Substitutions in a nanobody against an archaeal RelE/StbE toxin

The target was an addiction module toxin of the RelE/StbE family, from Archaea.

Target sequence: MSRPLDSVRREYASTTEFERQFKKLTKKDRALRDRLLRKINQILSDPEIGEPKSHALRHIRGSHVDPYVIVYVFNGNTITFIYVDHHDATYKKAPYILAKYRL

Starting nanobody, numbered sequentially along the chain: DVQLVESGGGLVQAGGSLRLSCAASGFTLVLSEVYWGRQAPGKGREWVSGIDGPGGDTAYAKSVKGRFTISRDNAKNTLYLQMNNLKPEDTALYYCARYDVRSKTLAYWGQGTQVTVSS

The two are predicted to dock like this:
Amino acid sequence: MSRPLDSVRREYASTTEFERQFKKLTKKDRALRDRLLRKINQILSDPEIGEPKSHALRHIRGSHVDPYVIVYVFNGNTITFIYVDHHDATYKKAPYILAKYRL
Amino acid sequence: DVQLVESGGGLVQAGGSLRLSCAASGFTLVLSEVYWGRQAPGKGREWVSGIDGPGGDTAYAKSVKGRFTISRDNAKNTLYLQMNNLKPEDTALYYCARYDVRSKTLAYWGQGTQVTVSS
């Protein structure tokens, strides 16, 4: 069944961990929410803007919204938002979330 | 658990207005592609309006364009449908739904709220 919205955007999804963090970080900070949404929209338009984590895992990318980083995967034309937090916290958590969802 | 609960339906005269609400839980509206749909008695479901999550792009069925407005309140995680200049043919059970990327279908439908437009 085709989608009613007339969009040329790539398919996207978010992990529960990403949604929980997004809500936590933006609950009382509308300016940060707008900045995060702008970055999310940039990623959906061009998923290669994020820096690859490593050569062997080039489908894992990070993109900065200072002081935070959004980590996502881009594989098979679907973009999955994995986690968002400060740089070190995000890269510590991301591998466990990827393993949990077999990504 | 994903849940969608519609409200705001009722009986209204032709030319009148109603505002429907859809309270979402278990997911974040601004990160999701969500829709209003309707089903008139003896008819199949039809889409009415949708809003893309992060981008906020909207779409409307031809029959409601210019009369209905989809919106959301991110703080309340609630989707709205403002319906103006209502017509008897708008009479239907109205419900909201979320697009599911895995099944590529509209999933997680609410129970609906009845809108009845008298002439």
């Amino acid at each position: 069944m085709s989608r009613p919205l007339d969009s040329v955007r790539r398919e996207y999804a978010s992990t529960t961990e990403f949604e929980r963090q997004f809500k936590k970080l933006t609950k009382k900070d509308r300016a940060l929410r707008d900045r995060l949404l702008r970055k999310i929209n940039q990623i959906l338009s061009d998923p290669e803007i994020g820096e690859p984590k490593s050569h062997a895992l080039r489908h894992i990318r990070g993109s900065h919204v200072d002081p935070y980083v959004i980590v996502y995967v881009f594989n098979g034309n679907t973009i999955t938002f994995i986690y968002v937090d400060h740089h070190d916290a995000t890269y510590k958590k991301a591998p466990y979330i990827l393993a949990k969802y077999r990504l | 658990d994903v849940q969608l609960v519609e409200s705001g339906g009722g009986l209204v005269q032709a030319g009148g207005s109603l505002r429907l609400s859809c309270a979402a839980s278990g997911f974040t509206l601004v990160l999701s592609e969500v829709y209003w749909g309707r089903q008139a008695p003896g008819k199949g479901r039809e889409w009415v309006s949708g809003i893309d999550g992060p981008g906020g792009d909207t779409a409307y069925a031809k029959s409601v364009k210019g009369r209905f407005t989809i919106s959301r309140d991110n703080a309340k995680n609630t989707l709205y449908l403002q319906m103006n200049n209502l017509k008897p043919e708008d009479t239907a059970l109205y419900y909201c739904a979320r697009y599911d990327v895995r099944s590529k279908t509209l999933a997680y439908w609410g129970q609906g709220t009845q809108v009845t437009v008298s002439s």

All structures and changes in binding described here were predicted by computation, and none was measured.

The first design, Phe27Tyr/Leu31Ala/Gly53Leu, ranked far worse than the starting nanobody. In CDR1, Leu31 had rested against the target's Phe18, Glu19 and Phe22, while Phe27 only grazed that glutamate. In CDR2, the Gly53 backbone had hydrogen bonded to target Tyr12. The variant could not be placed reliably. Alanine probably gave up hydrophobic contact with the aromatic rings, but the three effects could not be separated.

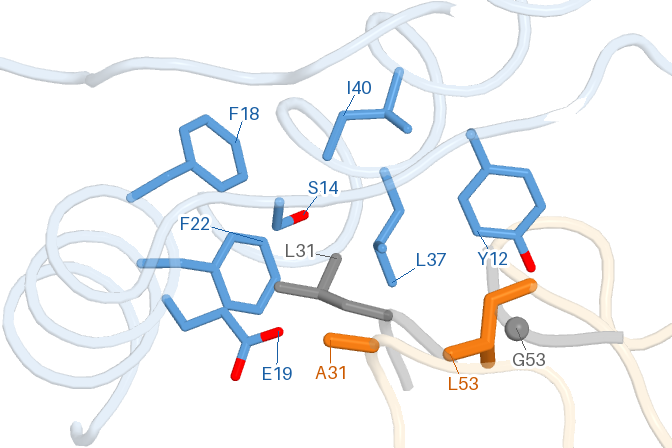
Leu31Ala and Gly53Leu overlaid on the earlier pose, with old side chains gray, new ones orange, and target residues including Tyr12, Phe18 and Phe22 blue. Only one of the repeated predictions is pictured each time, with dashes for its possible hydrogen bonds; the text follows the consensus of the predictions, so the two can differ.

Asp52Ser/Asp57Glu/Arg102Leu sharply reduced predicted binding. Binder Asp52 had formed a salt bridge with target Arg9 and a hydrogen bond with target Tyr12, whereas Asp57 hardly reached the toxin and Arg102 had no lasting partner. No dependable complex emerged. Losing the Asp52 interactions was a plausible cause, since serine is short and uncharged.

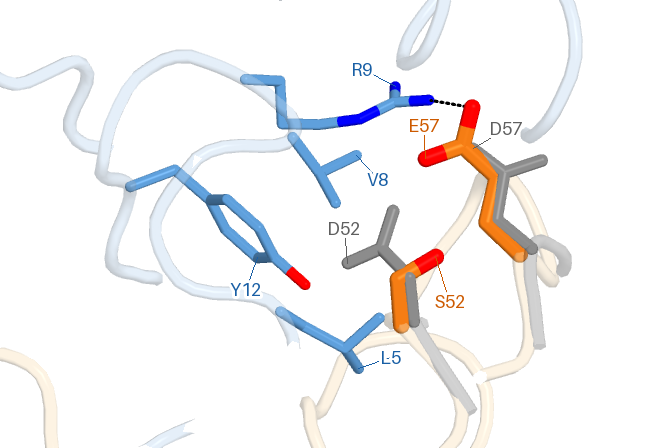
Asp52Ser and Asp57Glu beside target Leu5, Val8, Arg9 and Tyr12.

With Thr28His/Glu33Tyr/Gly55Tyr, predicted affinity fell steeply. Binder Glu33 had paired with target Arg3, and the backbones of Thr28 and Gly55 had hydrogen bonded to target Glu19 and Asn41, respectively. The substitutions removed a charge and put three rings at close contacts, which may explain why the binding mode became uncertain.

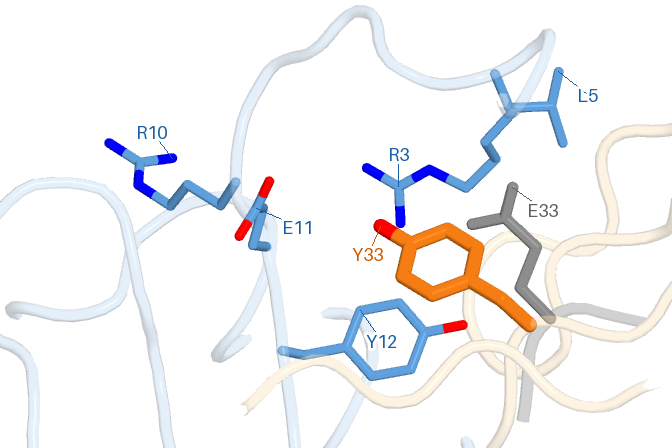
Glu33Tyr with target Arg3, Leu5, Arg10, Glu11 and Tyr12.

Asp57Glu on its own ranked better and replaced the start as the running best. This CDR2 aspartate had brushed target Leu5 and Arg9, and the longer glutamate brushed only Leu5, so the contacts did not explain the gain. The result did suggest that the earlier loss with Asp57Glu had come from its companion substitutions.

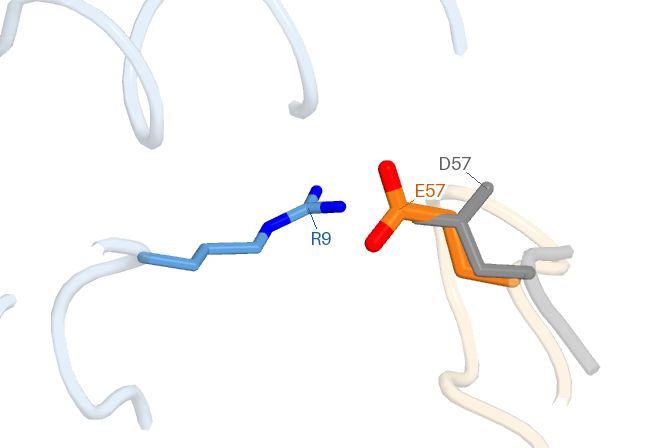
Asp57Glu near target Arg9.

Ser32Tyr/Glu33Gln/Asp52Tyr improved predicted binding, and all three were carried forward. Ser32 had scarcely met the target. In a shifted pose, Tyr32 lay against target Ser14 and Glu19, hydrogen bonded to that glutamate, and bonded through its backbone to target Tyr12. Gln33 gave up the salt bridge to target Arg3 and settled against Tyr12. Tyr52 traded the salt bridge to target Arg9 for packing across Arg9, Arg10, Tyr12 and Leu44, plus a hydrogen bond to the Arg10 backbone.

Elsewhere, binder Leu31 gained a backbone hydrogen bond to target Ser14 and Pro54 gained packing on target Leu37 and Asn41, while Tyr35 left target Pro4 and Leu5. Broad aromatic contact seemed to outweigh the lost charge pairs, though no single substitution could be credited.

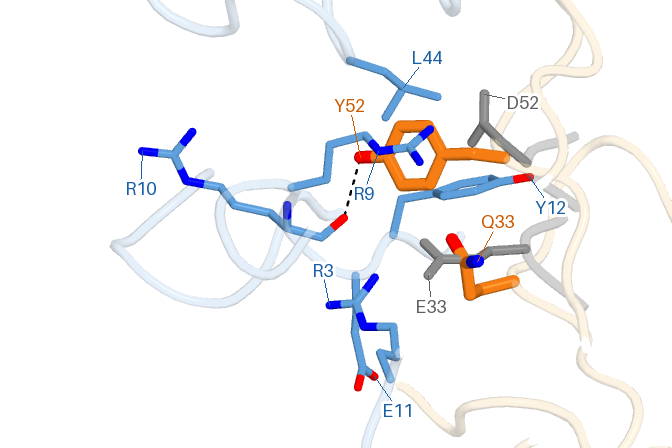
Asp52Tyr and Glu33Gln, with the old binder overlaid on the new pose, among target Arg3, Arg9, Arg10, Tyr12 and Leu44.

The predicted effect of Phe27Tyr/Pro54Arg/Tyr99Leu was strongly negative. Binder Pro54 had nestled against Leu37, Ile40 and Asn41 on a target helix, and Tyr99 in CDR3 had covered target Ala13. A long, charged arginine would seem a poor match for that largely hydrophobic helical patch, but there was no trustworthy pose to confirm it.

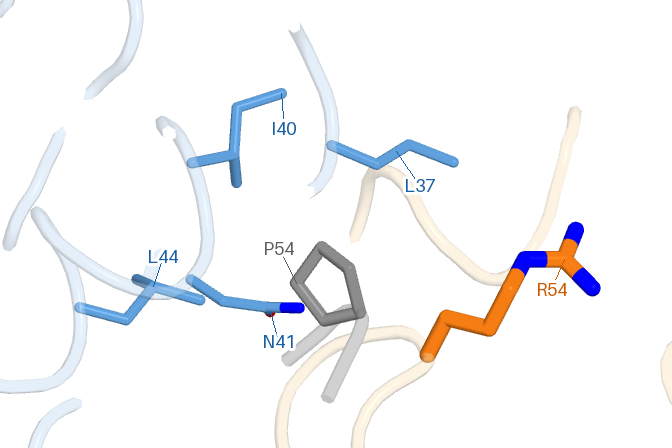
Pro54Arg facing target Leu37, Ile40, Asn41 and Leu44.

Leu31Tyr/Ala59Leu/Tyr99Asp ranked far below the running best. Binder Leu31 had sat against target Glu19 and Phe22, and Tyr99 against target Ala13, while Ala59 had no consistent contact. The new arrangement was unresolved. Tyrosine may have been too bulky at 31, and aspartate at 99 offered charge where a ring had met a nonpolar surface.

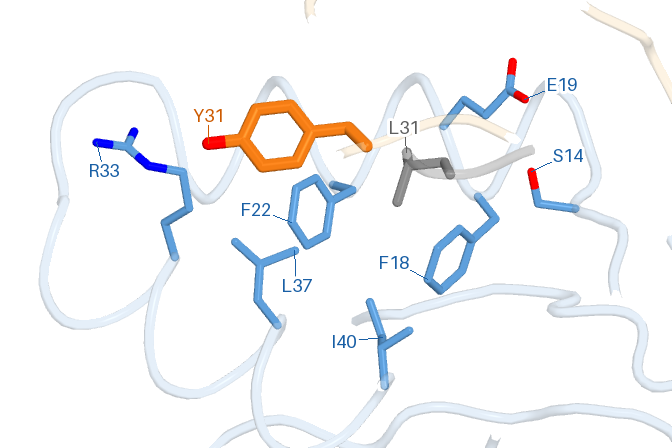
Leu31Tyr among target Phe18, Glu19, Phe22, Arg33 and Leu37.

Predicted affinity dropped a long way with Tyr32Trp/Tyr35Asp/Gly53Leu. Trp32 kept the contact with target Ser14 and the hydrogen bond to Glu19, but binder positions 32 and 53 both lost their backbone bonds to target Tyr12. Leu53 touched target Leu44 instead, Asp35 nearly let go of target Arg3, and Tyr52 lost its hold on target Arg10. The larger side chains may have pushed the loops out of their close fit along the target strand.

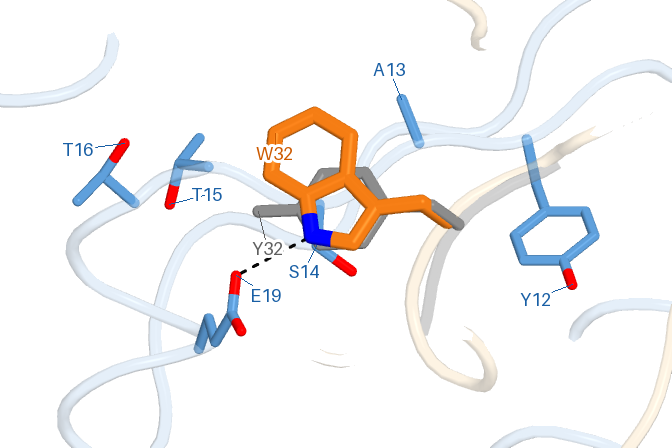
Tyr32Trp alongside target Tyr12, Ala13, Ser14 and Glu19.

Tyr32Ser/Gln33Glu/Tyr52Arg greatly reduced predicted binding. With two starting residues restored, the pose moved and old contacts returned, including the salt bridge from Glu33 to target Arg3. However, Ser32 no longer reached target Ser14 or Glu19, and binder Thr28 also lost that glutamate. Arg52 sat close to target Arg3, where the like charges probably repelled. Recovering the contacts near the target's N terminus apparently did not compensate.

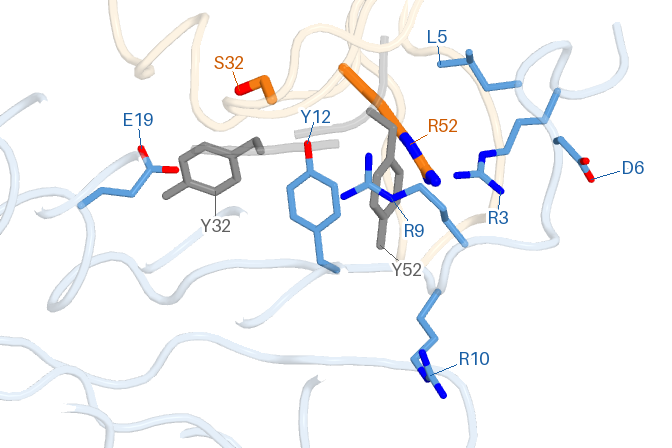
Tyr52Arg and Tyr32Ser with target Arg3, Leu5, Arg9, Tyr12 and Glu19.

For Phe27Tyr/Leu31Gly/Val101Ile, the ranking was much worse. Glycine removed the side chain that had met target Glu19 and Phe22, and isoleucine enlarged a CDR3 residue that had touched target Ala13, Thr80 and Tyr101. No convincing placement was found. The missing leucine was a likely contributor, although the other substitutions could not be cleared.

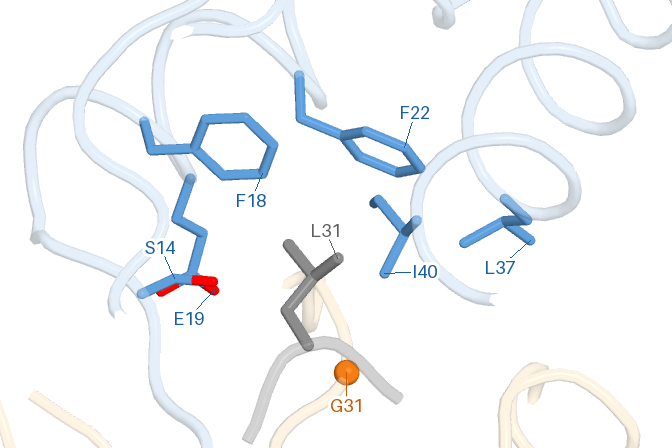
Leu31Gly superimposed on the earlier pose, near target Ser14, Phe18, Glu19 and Phe22.

Leu31Tyr/Tyr32Phe/Tyr99Gly had a large negative predicted effect. Phenylalanine lacked the hydroxyl with which binder Tyr32 had bonded to target Glu19, glycine removed the ring over target Ala13, and Tyr31 added bulk where leucine had met target Phe22. Any of these could have mattered, and the modelled complex was too uncertain to distinguish them.

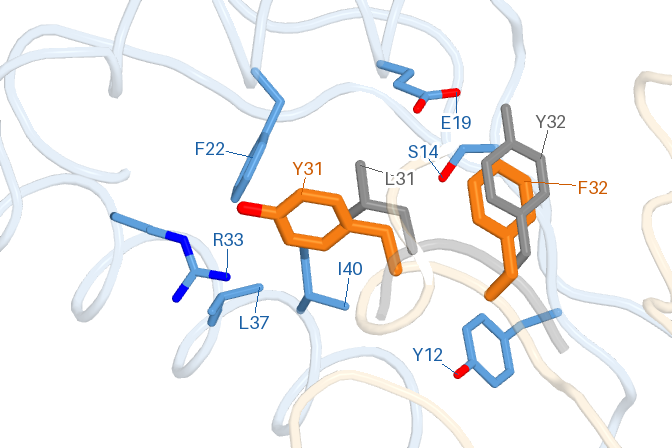
Leu31Tyr and Tyr32Phe overlaid on the earlier pose, with target Tyr12, Ser14, Glu19 and Phe22.

The single substitution Leu31Arg lowered predicted affinity drastically. Leucine had combined a backbone hydrogen bond to target Ser14 with packing against Glu19 and Phe22, and with arginine the nanobody had no well-defined position. Despite the nearby glutamate, this site appeared to need a medium-sized hydrophobic group. That reading also fitted the designs carrying alanine, glycine or tyrosine there.

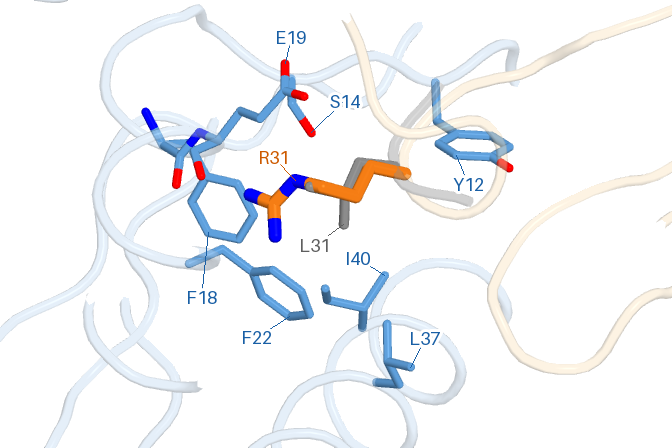
Leu31Arg set on the earlier pose, among target Phe18, Glu19, Phe22, Leu37 and Ile40.

Predicted affinity rose with Thr28Ile/Arg102Ser/Leu106Tyr, which became the running best. Ile28 lost threonine's side-chain hydrogen bond to target Glu19, but kept the backbone bond and packing there and also reached target Lys23. In CDR3, Arg102 had lain against target Lys100 and Tyr101, and serine gave up most of that contact while removing a positive charge next to the lysine. Tyr106 exchanged leucine's contact with target Met1 for packing and a hydrogen bond with target Glu11. Binder Tyr35 and Trp47 both left target Arg3. Added packing, reduced repulsion and the new bond could each have helped.

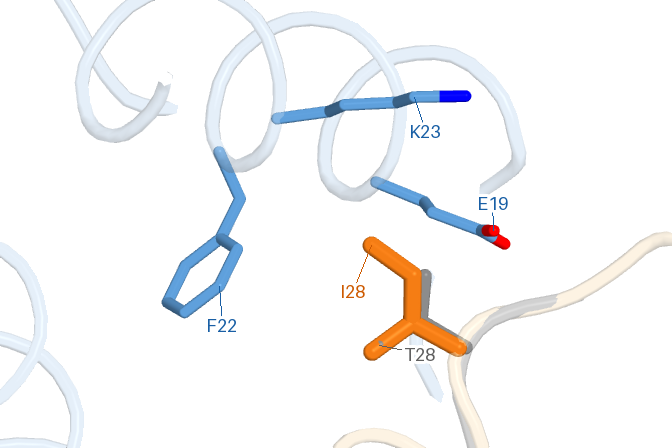
Thr28Ile beside target Glu19, Phe22 and Lys23.

Tyr52Trp/Pro54Asn/Val101Ile ranked worse. Ile101 kept valine's partners and added target Ser14, Thr15 and Leu103. Trp52, however, touched target Val8 and Tyr12 while losing Arg9, Leu44 and the bond to the Arg10 backbone. Asn54 lost proline's contact with target Ile40 and made a backbone bond to target Asn41, as binder Gly55 lost its own. The CDR2 losses may have outweighed any benefit from the wider contact at 101.

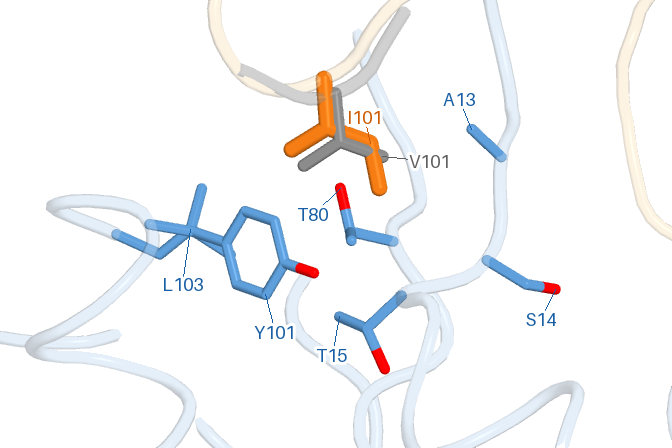
Val101Ile with target Ala13, Ser14, Thr15, Thr80, Tyr101 and Leu103.

Ile28Gly reduced predicted binding. The backbone hydrogen bond to target Glu19 survived, but packing against Glu19 and Lys23 disappeared. Because this substitution stood alone, it suggested that the isoleucine side chain was useful, perhaps by covering the aliphatic parts of those charged residues or by keeping the loop less flexible.

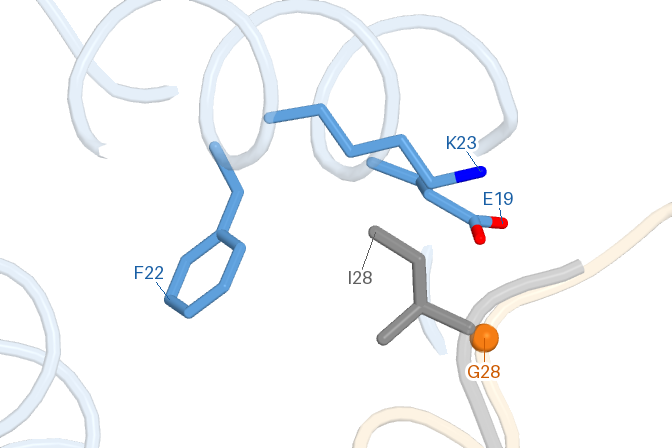
Ile28Gly next to target Glu19, Phe22 and Lys23.

With Tyr99Glu, the design ranked far worse. The binder's tyrosine had spanned Glu11, Ala13 and Thr78 on the target's strands, and its replacement yielded no reliable binding geometry. Glutamate probably both sacrificed the ring's packing and brought a negative charge toward target Glu11. Designs with leucine, aspartate or glycine here had also fared badly, though alongside other substitutions.

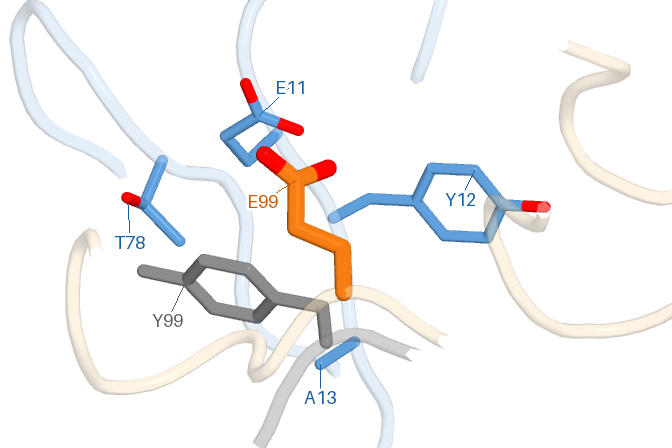
Tyr99Glu overlaid on the earlier pose, with target Glu11, Tyr12, Ala13 and Thr78.

The best design overall was Thr28Ile/Ser32Tyr/Glu33Gln/Asp52Tyr/Asp57Glu/Arg102Ser/Leu106Tyr. It ranked far better than the start and had a confidently predicted interface, in which binder Glu57 and Lys65 formed salt bridges with target Arg9 and Asp6, respectively.

Final sequence: DVQLVESGGGLVQAGGSLRLSCAASGFILVLYQVYWGRQAPGKGREWVSGIYGPGGETAYAKSVKGRFTISRDNAKNTLYLQMNNLKPEDTALYYCARYDVSSKTYAYWGQGTQVTVSS

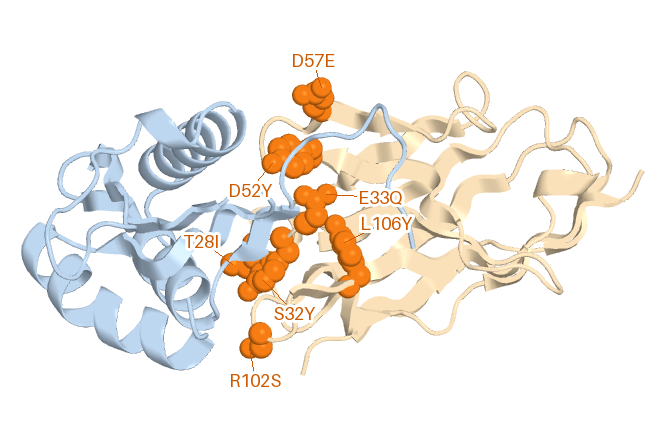
The whole final complex, with the target pale blue, the binder pale orange, and side chains that differ from the start as orange spheres.

The predictions favored a binder that held the target strand around Tyr12 and Ser14 through backbone hydrogen bonds from positions 31, 32, 33 and 53, with side chains covering the neighboring surface. Single substitutions gave the clearest support for a medium-sized hydrophobic residue at 31, leucine against target Phe22, and for tyrosine at 99 over target Glu11, Ala13 and Thr78. They also favored isoleucine over glycine at 28 and glutamate over aspartate at 57. Grouped substitutions pointed, less directly, to tyrosines that both packed and hydrogen bonded at 32, 52 and 106, neutral residues at 33 and 102, and a compact Gly53, Pro54 and Gly55 segment against the target helix.

The predictions disfavored arginine at 31 and acidic residues at 99, as well as designs that shrank or enlarged Leu31, put tryptophan at 32 or 52, added bulk at 53 to 55, or placed arginine beside the target's basic residues.